The target is a peptidyl-prolyl cis-trans isomerase from Alphaproteobacteria.

Target sequence: MQTAKQGDTVLIDYTVRTTDGSVVGGTEENGPQELKIGGGEIFPEIETALDGMDVGSEQTVTVTADNAFGQRREDMVIQIPREQLPPDSQPQPGMTLSAQQQDGSTVNLTITAVEEQSITADGNHPLAGQDLHFGLTLREIKPAA

Starting minibinder sequence: MEYEEYYFELNGKRLRLVLYDNGSYAIYRVYDEDGEEGPYFPTPDEYIQLVFKFYRYYRYFRR

Backbone model:
């Protein structure tokens, strides 16, 4: 029986779901994830769960929104006048906009409503407000170098 | 404004992460070697992968 411990490099599979059961993603599409336990490489909740886990076993780990991508902020939902959009634009709900700020950075906005003279755009992180439920499987323990 | 940058791949796409002194960040998709780039906005799944790659900077990504 192989049991993972702090300092091990492991190969894991995971699936991430929000509380309503919706799948965010996981290693099914992306291939297994390598991780060093205790290296500060991922959420502490996940490192804690992996320590003591047997190869082939499964575990569910919750990372709350406050420890993941934070809560939604209503001040990140803004109105944009139509004259500030490109003249050829045809905005629709669900489309994204990028806006360049004076410091050279960009922000991503998702259109949630389109009105005659303005649009409503949401700048929140796509996972804001979401608790993340990781379904972990430990696939392999690699020896420390 | 000073910054750090990292080139990496997600899902077969070449990307550049830029981290600024003021705590902001940007991600660009790199289309060719001559520096042609466009803004890139990760999907929810890609944000999870980004956290696994760059956890020391995870607080940038939660903003």
């Amino acid at each position: 029986m192989q049991t993972a411990k702090q300092g091990d490099t492991v190969l894991i599979d995971y699936t991430v779901r929000t509380t309503d059961g919706s799948v965010v993603g996981g290693t099914e599409e992306n291939g297994p994830q390598e991780l060093k336990i205790g290296g500060g490489e991922i959420f502490p909740e996940i490192e804690t769960a992996l320590d003591g886990m047997d190869v082939g076993s499964e575990q569910t780990v919750t990372v709350t929104a406050d420890n993941a991508f934070g809560q939604r902020r209503e001040d990140m939902v803004i109105q944009i006048p139509r004259e500030q959009l490109p003249p050829d634009s045809q905005p629709q709900p669900g489309m994204t906009l990028s806006a360049q700020q004076q410091d050279g950075s960009t922000v991503n906005l998702t259109i949630t409503a389109v009105e005659e003279q303005s649009i409503t755009a949401d700048g929140n992180h796509p996972l804001a407000g979401q608790d993340l439920h990781f379904g972990l499987t430990l696939r392999e323990i690699k020896p420390a170098a | 404004m000073e910054y750090e940058e990292y080139y990496f791949e997600l899902n077969g796409k070449r990307l550049r992460l830029v981290l600024y002194d003021n705590g902001s960040y940007a991600i660009y998709r790199v289309y060719d070697e001559d520096g042609e780039e466009g803004p890139y906005f990760p999907t929810p799944d890609e944000y999870i992968q980004l956290v696994f790659k760059f956890y020391r900077y995870y607080r940038y990504f939660r903003r």

All structures and binding outcomes here are computed, not measured.

Following Y20→W/V51→K/R62→T, the binder is predicted to bind far more weakly, with no reliable placement on the target. Its helical V51 had rested against target I42, F43 and F69, a nonpolar patch that probably suits lysine poorly. Binder R62 had hydrogen-bonded to the target's D66 backbone, which the shorter threonine may not reach. The starting design remains the parent sequence.

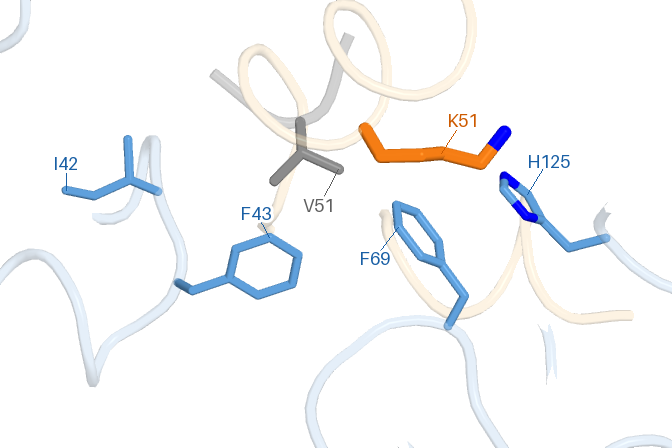
V51→K near target I42, F43 and F69, with old side chains gray, new ones orange and target residues blue in all close-ups. Dashes in these pictures mark polar contacts in a single prediction; the text follows the consensus of the predictions, so the two can differ.

As for N11→D/I48→V/Y55→I, the binder ends up binding far worse in the prediction, and its position is uncertain. Its I48 had touched target Y14, F69 and F134, while its Y55 had covered target E41, I42 and F43. Both replacements are smaller and may underfill these surfaces.

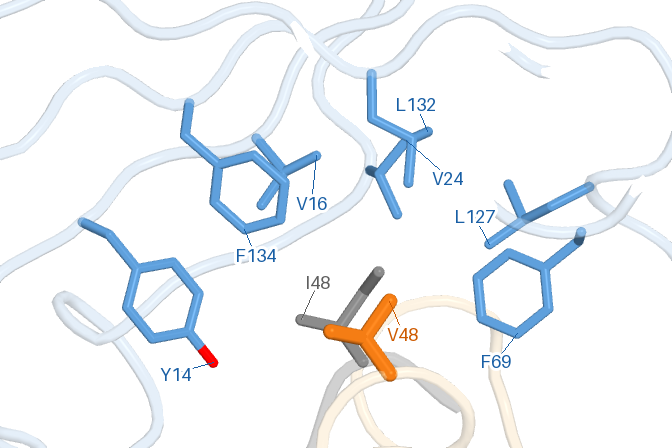
I48→V, overlaid on the earlier pose, near target Y14, F69 and F134.

According to the structural model, F41→R/Y47→E/Q49→V greatly decreases binding. The binder shifts, and its residue 41 leaves target V107 and N108 for L97 and S98, hydrogen-bonding to the latter. Binder E47 keeps target P126 but loses F69 and H125, suggesting that a carboxylate replaces the ring poorly. Binder V49 loses the contact with target N30.

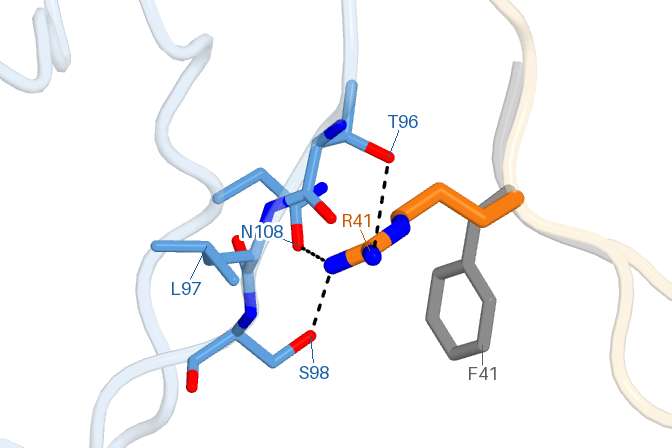
F41→R near target L97, S98 and N108, with the old binder overlaid on the new pose.

Following F41→A/P44→Y/Y47→W, the binder is predicted to bind more strongly. In its helix, Y44 adds target V24 and P126 to proline's contact with L127, while W47 holds target H125 and P126 but gives up F69. Binder A41 releases target V107 and N108, and binder strand residue Y20 now meets target S105 and the T106 backbone. Larger rings and better strand seating may both contribute. This variant becomes the parent sequence.

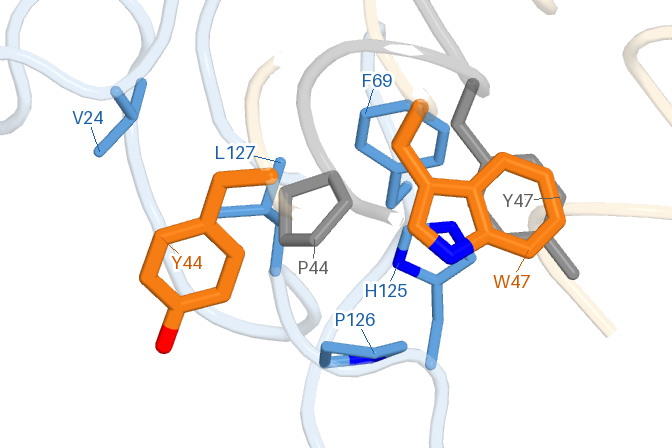
Y47→W and P44→Y near target V24, H125, P126 and L127.

As for A26→L/V51→L/R63→K, predicted binding ends up far worse, with no dependable binding mode. Binder A26 had grazed target T106 and N108, where leucine may be too bulky. Binder V51 had touched target F43 and F69, and binder R63 had bonded through its backbone to target R73. The two conservative replacements offer no obvious explanation.

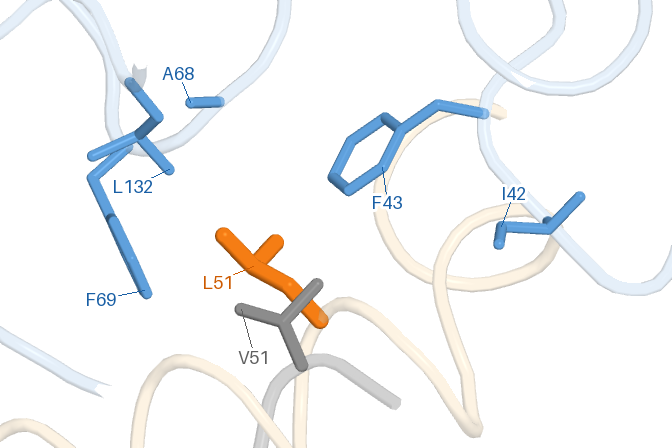
V51→L near target I42, F43 and F69.

According to the model, Y20→H/W47→F/F52→E sharply decreases binding and leaves the placement unresolved. Binder F52 had lain against target Y14, Q33 and I42, so glutamate would bring charge to a largely nonpolar site. The other mutations shrink the rings facing target S105 and T106, and H125 and P126.

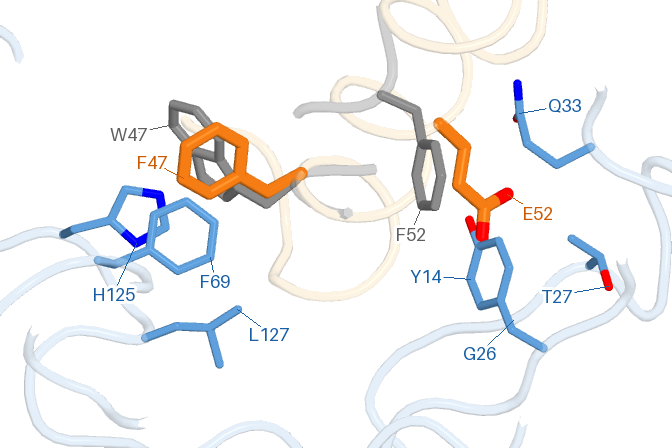
W47→F and F52→E, overlaid on the earlier pose, near target Y14, Q33 and H125.

Following Y28→F/A41→H/F52→E, the binder is expected to bind far more weakly, again without a settled position. Binder Y28 and A41 had only skimmed the target, at S98 and T106 and at T96, respectively. Replacing the well-engaged F52 with a charge is shared with the previous step and is the likeliest cause.

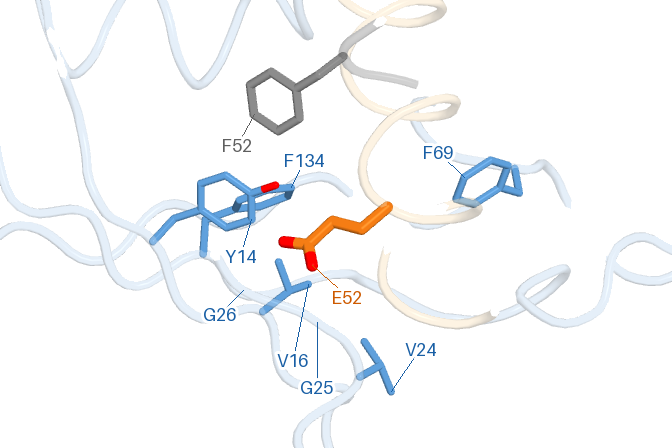
F52→E, overlaid on the earlier pose, near target Y14, V16 and F134.

As for Y28→E/V51→I/Y58→H, the binder ends up binding better in the model. Binder I51 reaches target I42 as well as F43 and F69, and its neighbor F52 gains target F134, suggesting a better-filled hydrophobic site. Loop residue H58 stays against target F43 and hydrogen-bonds to the backbone of both N67 and A68, where tyrosine bonded only to N67. Binder E28 makes no persistent contact. All three mutations enter the parent sequence.

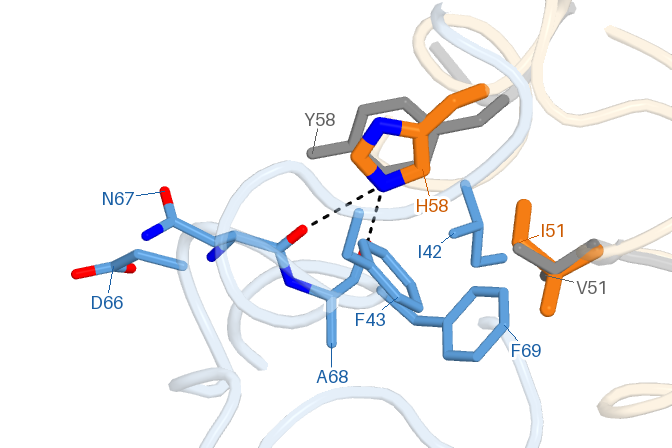
Y58→H and V51→I near target I42, F43, N67, A68 and F69.

According to the structural model, S24→N/E36→D/G38→E increases binding. Serine had only brushed the target, whereas binder N24 hydrogen-bonds to target S105 and lies against V107. Nearby, binder A26 settles onto target T106. Positions 36 and 38 make no lasting contact before or after, so the longer polar side chain at 24 is the most plausible contributor. All three mutations are carried forward.

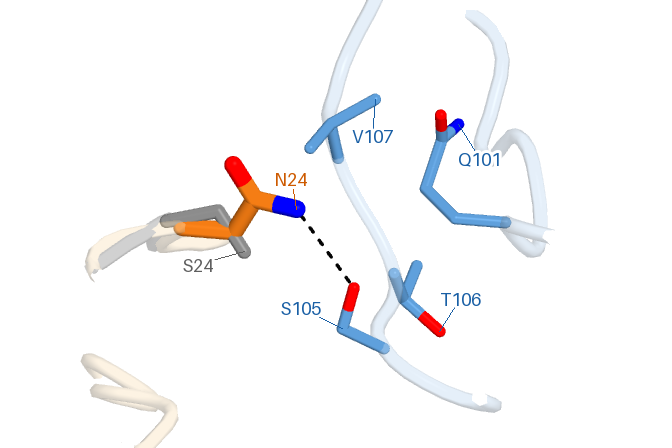
S24→N near target Q101, S105, T106 and V107.

Following Y25→F/I48→K/F61→Y, predicted binding is far weaker, and no convincing complex forms. Binder I48 had contacted target Y14 and V16, where burying lysine would probably be costly. The other mutations remove a hydroxyl from a marginal strand contact and add one to the ring beside target F69.

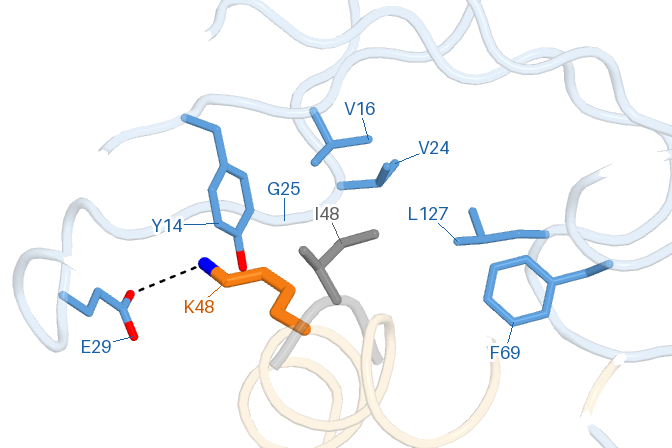
I48→K near target Y14, V16 and V24.

As for Y20→M/N22→F/F61→M, the binder ends up with far worse computed binding and an uncertain position. Its Y20 had hydrogen-bonded to target T106, and its N22 to target D103 and S105. Nonpolar side chains cannot reproduce this polar network, which may explain the loss. Methionine also replaces the binder ring touching target F69.

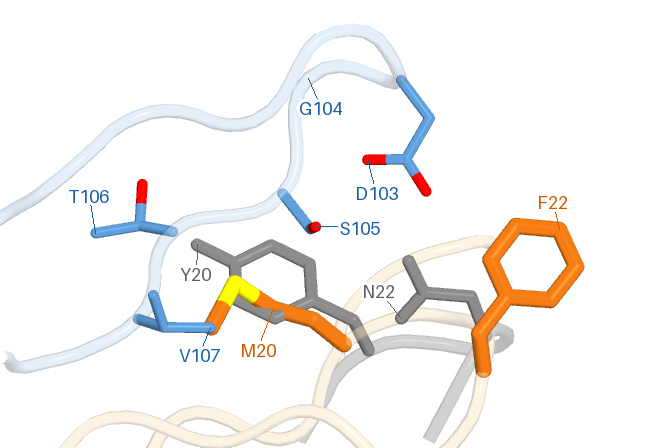
Y20→M and N22→F, overlaid on the earlier pose, near target D103, S105 and T106.

According to the model, Y20→H/P39→H/W47→H greatly decreases binding. Binder H20 keeps target S105 but loses all contact with T106. Binder H39 gains a hydrogen bond to target T96 but loses L97, and H47 bonds to target H125 but loses F69. Binder I27 also loses its backbone bond to target N108. The new bonds apparently fail to offset these losses.

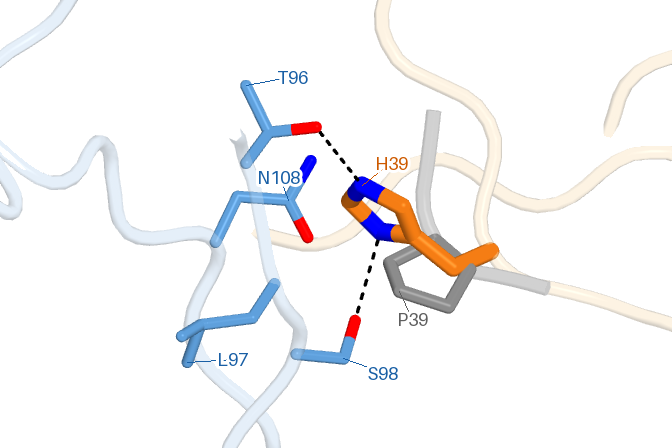
P39→H near target T96, L97, S98 and N108.

Following M1→L/N11→S/F61→V, the binder is predicted to bind far more weakly. Its L1 preserves the contacts with target D103 and S105, and position 11 loses only a faint contact with target N30. Binder V61, however, no longer reaches target F69, and binder H58 detaches from target F43, N67 and A68. The ring at 61 may help seat this loop.

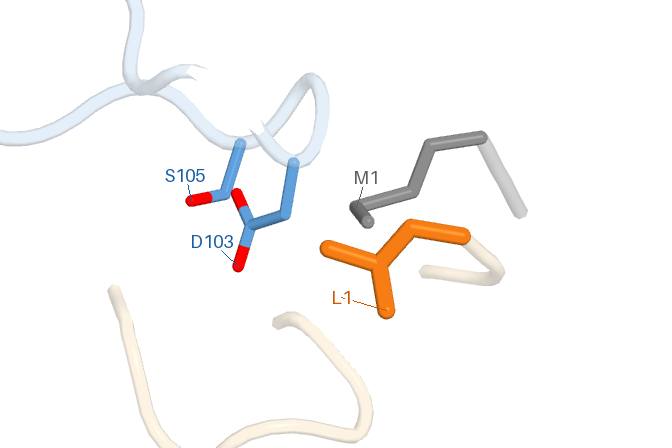
M1→L near target D103 and S105.

As for Q49→H/I51→Y/H58→Y, modelled binding ends up far worse. Binder Y51 trades target I42 for A68, bonding to its backbone, while binder Y58 makes none of histidine's contacts. Tyrosine at 58 engaged this site alongside V51, so the larger residue 51 may be displacing it. Binder H49 and D45 both lose target N30.

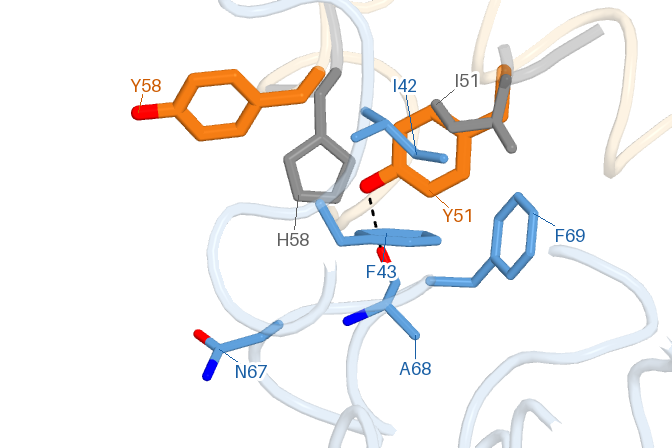
I51→Y and H58→Y near target F43, N67, A68 and F69.

According to the structural model, A26→V/F52→K/Y55→R sharply decreases binding, leaving no trustworthy placement. Binder F52 and Y55 had together covered target Y14, I42, F43 and F134, and both become charged. Possible pairing of arginine with target E41 does not appear to compensate. Valine may also crowd target T106.

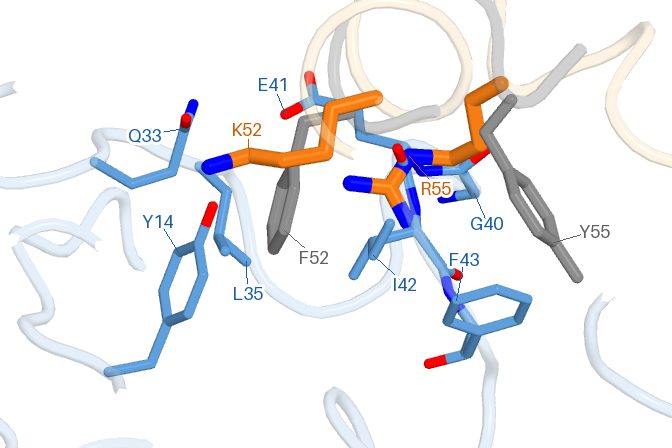
F52→K and Y55→R, overlaid on the earlier pose, near target Y14, E41, I42 and F43.

Following M1→I/I27→L/D45→E, the binder is predicted to bind about as strongly as before. Its I1 adds target G104 to D103 and S105, and L27 keeps the backbone bond to target N108. Binder E45 retains target V24 and G25 but loses aspartate's hydrogen bonds to G26 and N30, which therefore seem dispensable. The parent sequence is unchanged.

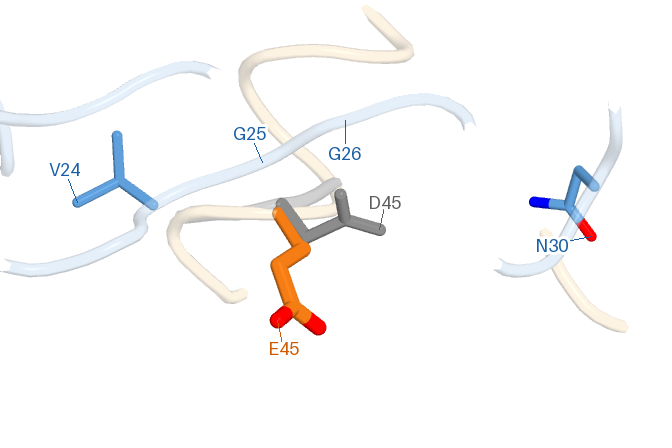
D45→E near target V24, G25, G26 and N30.

As for Y44→P/D45→S/I51→L, the binder ends up binding about as well as before in the prediction. Its P44 loses target V24 but keeps P126 and L127, and S45 exchanges aspartate's contacts for a hydrogen bond to target E29. Binder L51 retains target I42, F43 and F69 and adds F134. Leucine is thus tolerated here, which casts more suspicion on the earlier A26→L. These mutations are not retained.

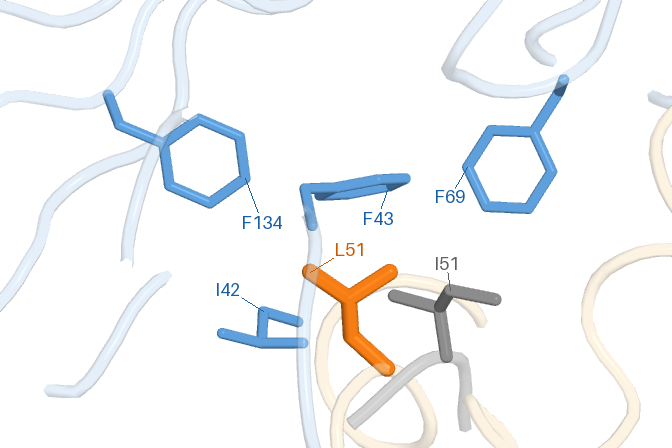
I51→L near target I42, F43, F69 and F134.

According to the model, N24→H/P39→Y/F52→Y greatly decreases binding. Binder Y52 leaves target Y14, I42 and F134 and bonds to the E34 backbone, perhaps because its hydroxyl favors a more polar setting. Binder H24 trades target S105 and V107 for Q101, Y39 keeps only target S98, and the binder's backbone bond to target N108 disappears.

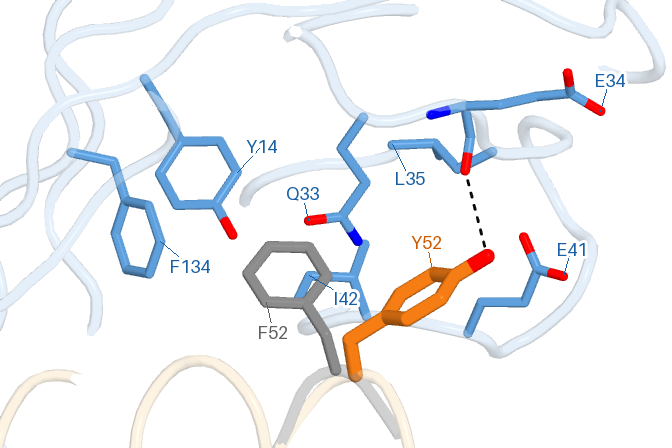
F52→Y near target Y14, Q33, E34, I42 and F134.

Following N24→S/W47→Y/H58→F, predicted binding is far weaker. Binder S24 loses the bond to target S105 and the contact with V107, and Y47 loses target F69. Binder F58 lies against target F43, A68 and F69, but its ring cannot hydrogen-bond to the N67 and A68 backbone. Lost polar anchoring at both ends of the interface may account for the decline.

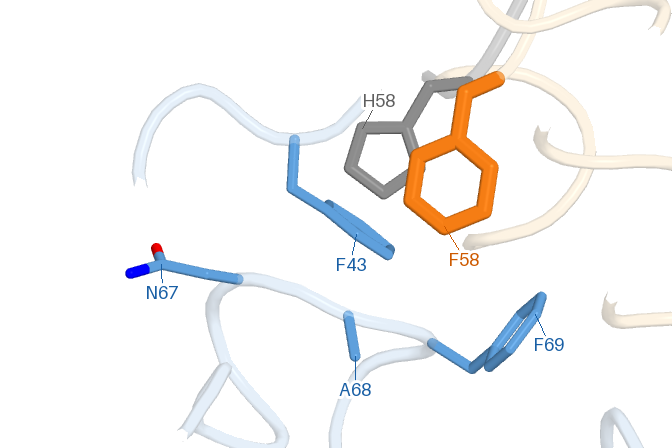
H58→F near target F43, N67, A68 and F69.

The best design is the parent sequence established by S24→N/E36→D/G38→E. It has a confidently modelled interface and is predicted to bind far better than the starting design.

Final sequence: MEYEEYYFELNGKRLRLVLYDNGNYAIERVYDEDGDEEPYAPTYDEWIQLIFKFYRYHRYFRR

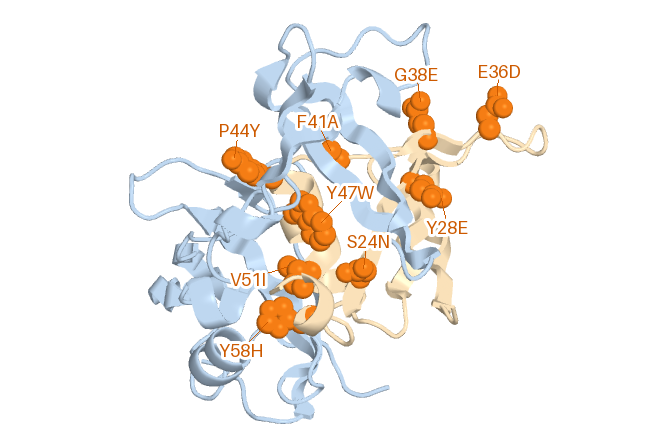
The final complex, with the target pale blue, the binder pale orange and side chains that differ from the start as orange spheres.

Because the mutations come in groups, individual preferences are inferred. The predictions favor a hydrophobic binder face over target Y14, V16, I42, F43, F69 and F134, formed by isoleucine at 48, isoleucine or leucine at 51, phenylalanine at 52 and tyrosine at 55. Beside it, they favor tryptophan at 47 against target H125 and P126, and phenylalanine at 61 against target F69.

At the edges, they favor hydrogen-bonding side chains: binder Y20, N22 and N24 along target D103 to V107, and binder H58 and R62 at the backbone of target D66 to A68. Compact residues appear to suit binder positions 26, 39 and 41, while positions 1, 27, 44 and 45 tolerate some variation. The predictions argue against charge on the hydrophobic face, tyrosine at 51 or 52, smaller side chains at 47 or 61, and nonpolar replacements for the polar anchors.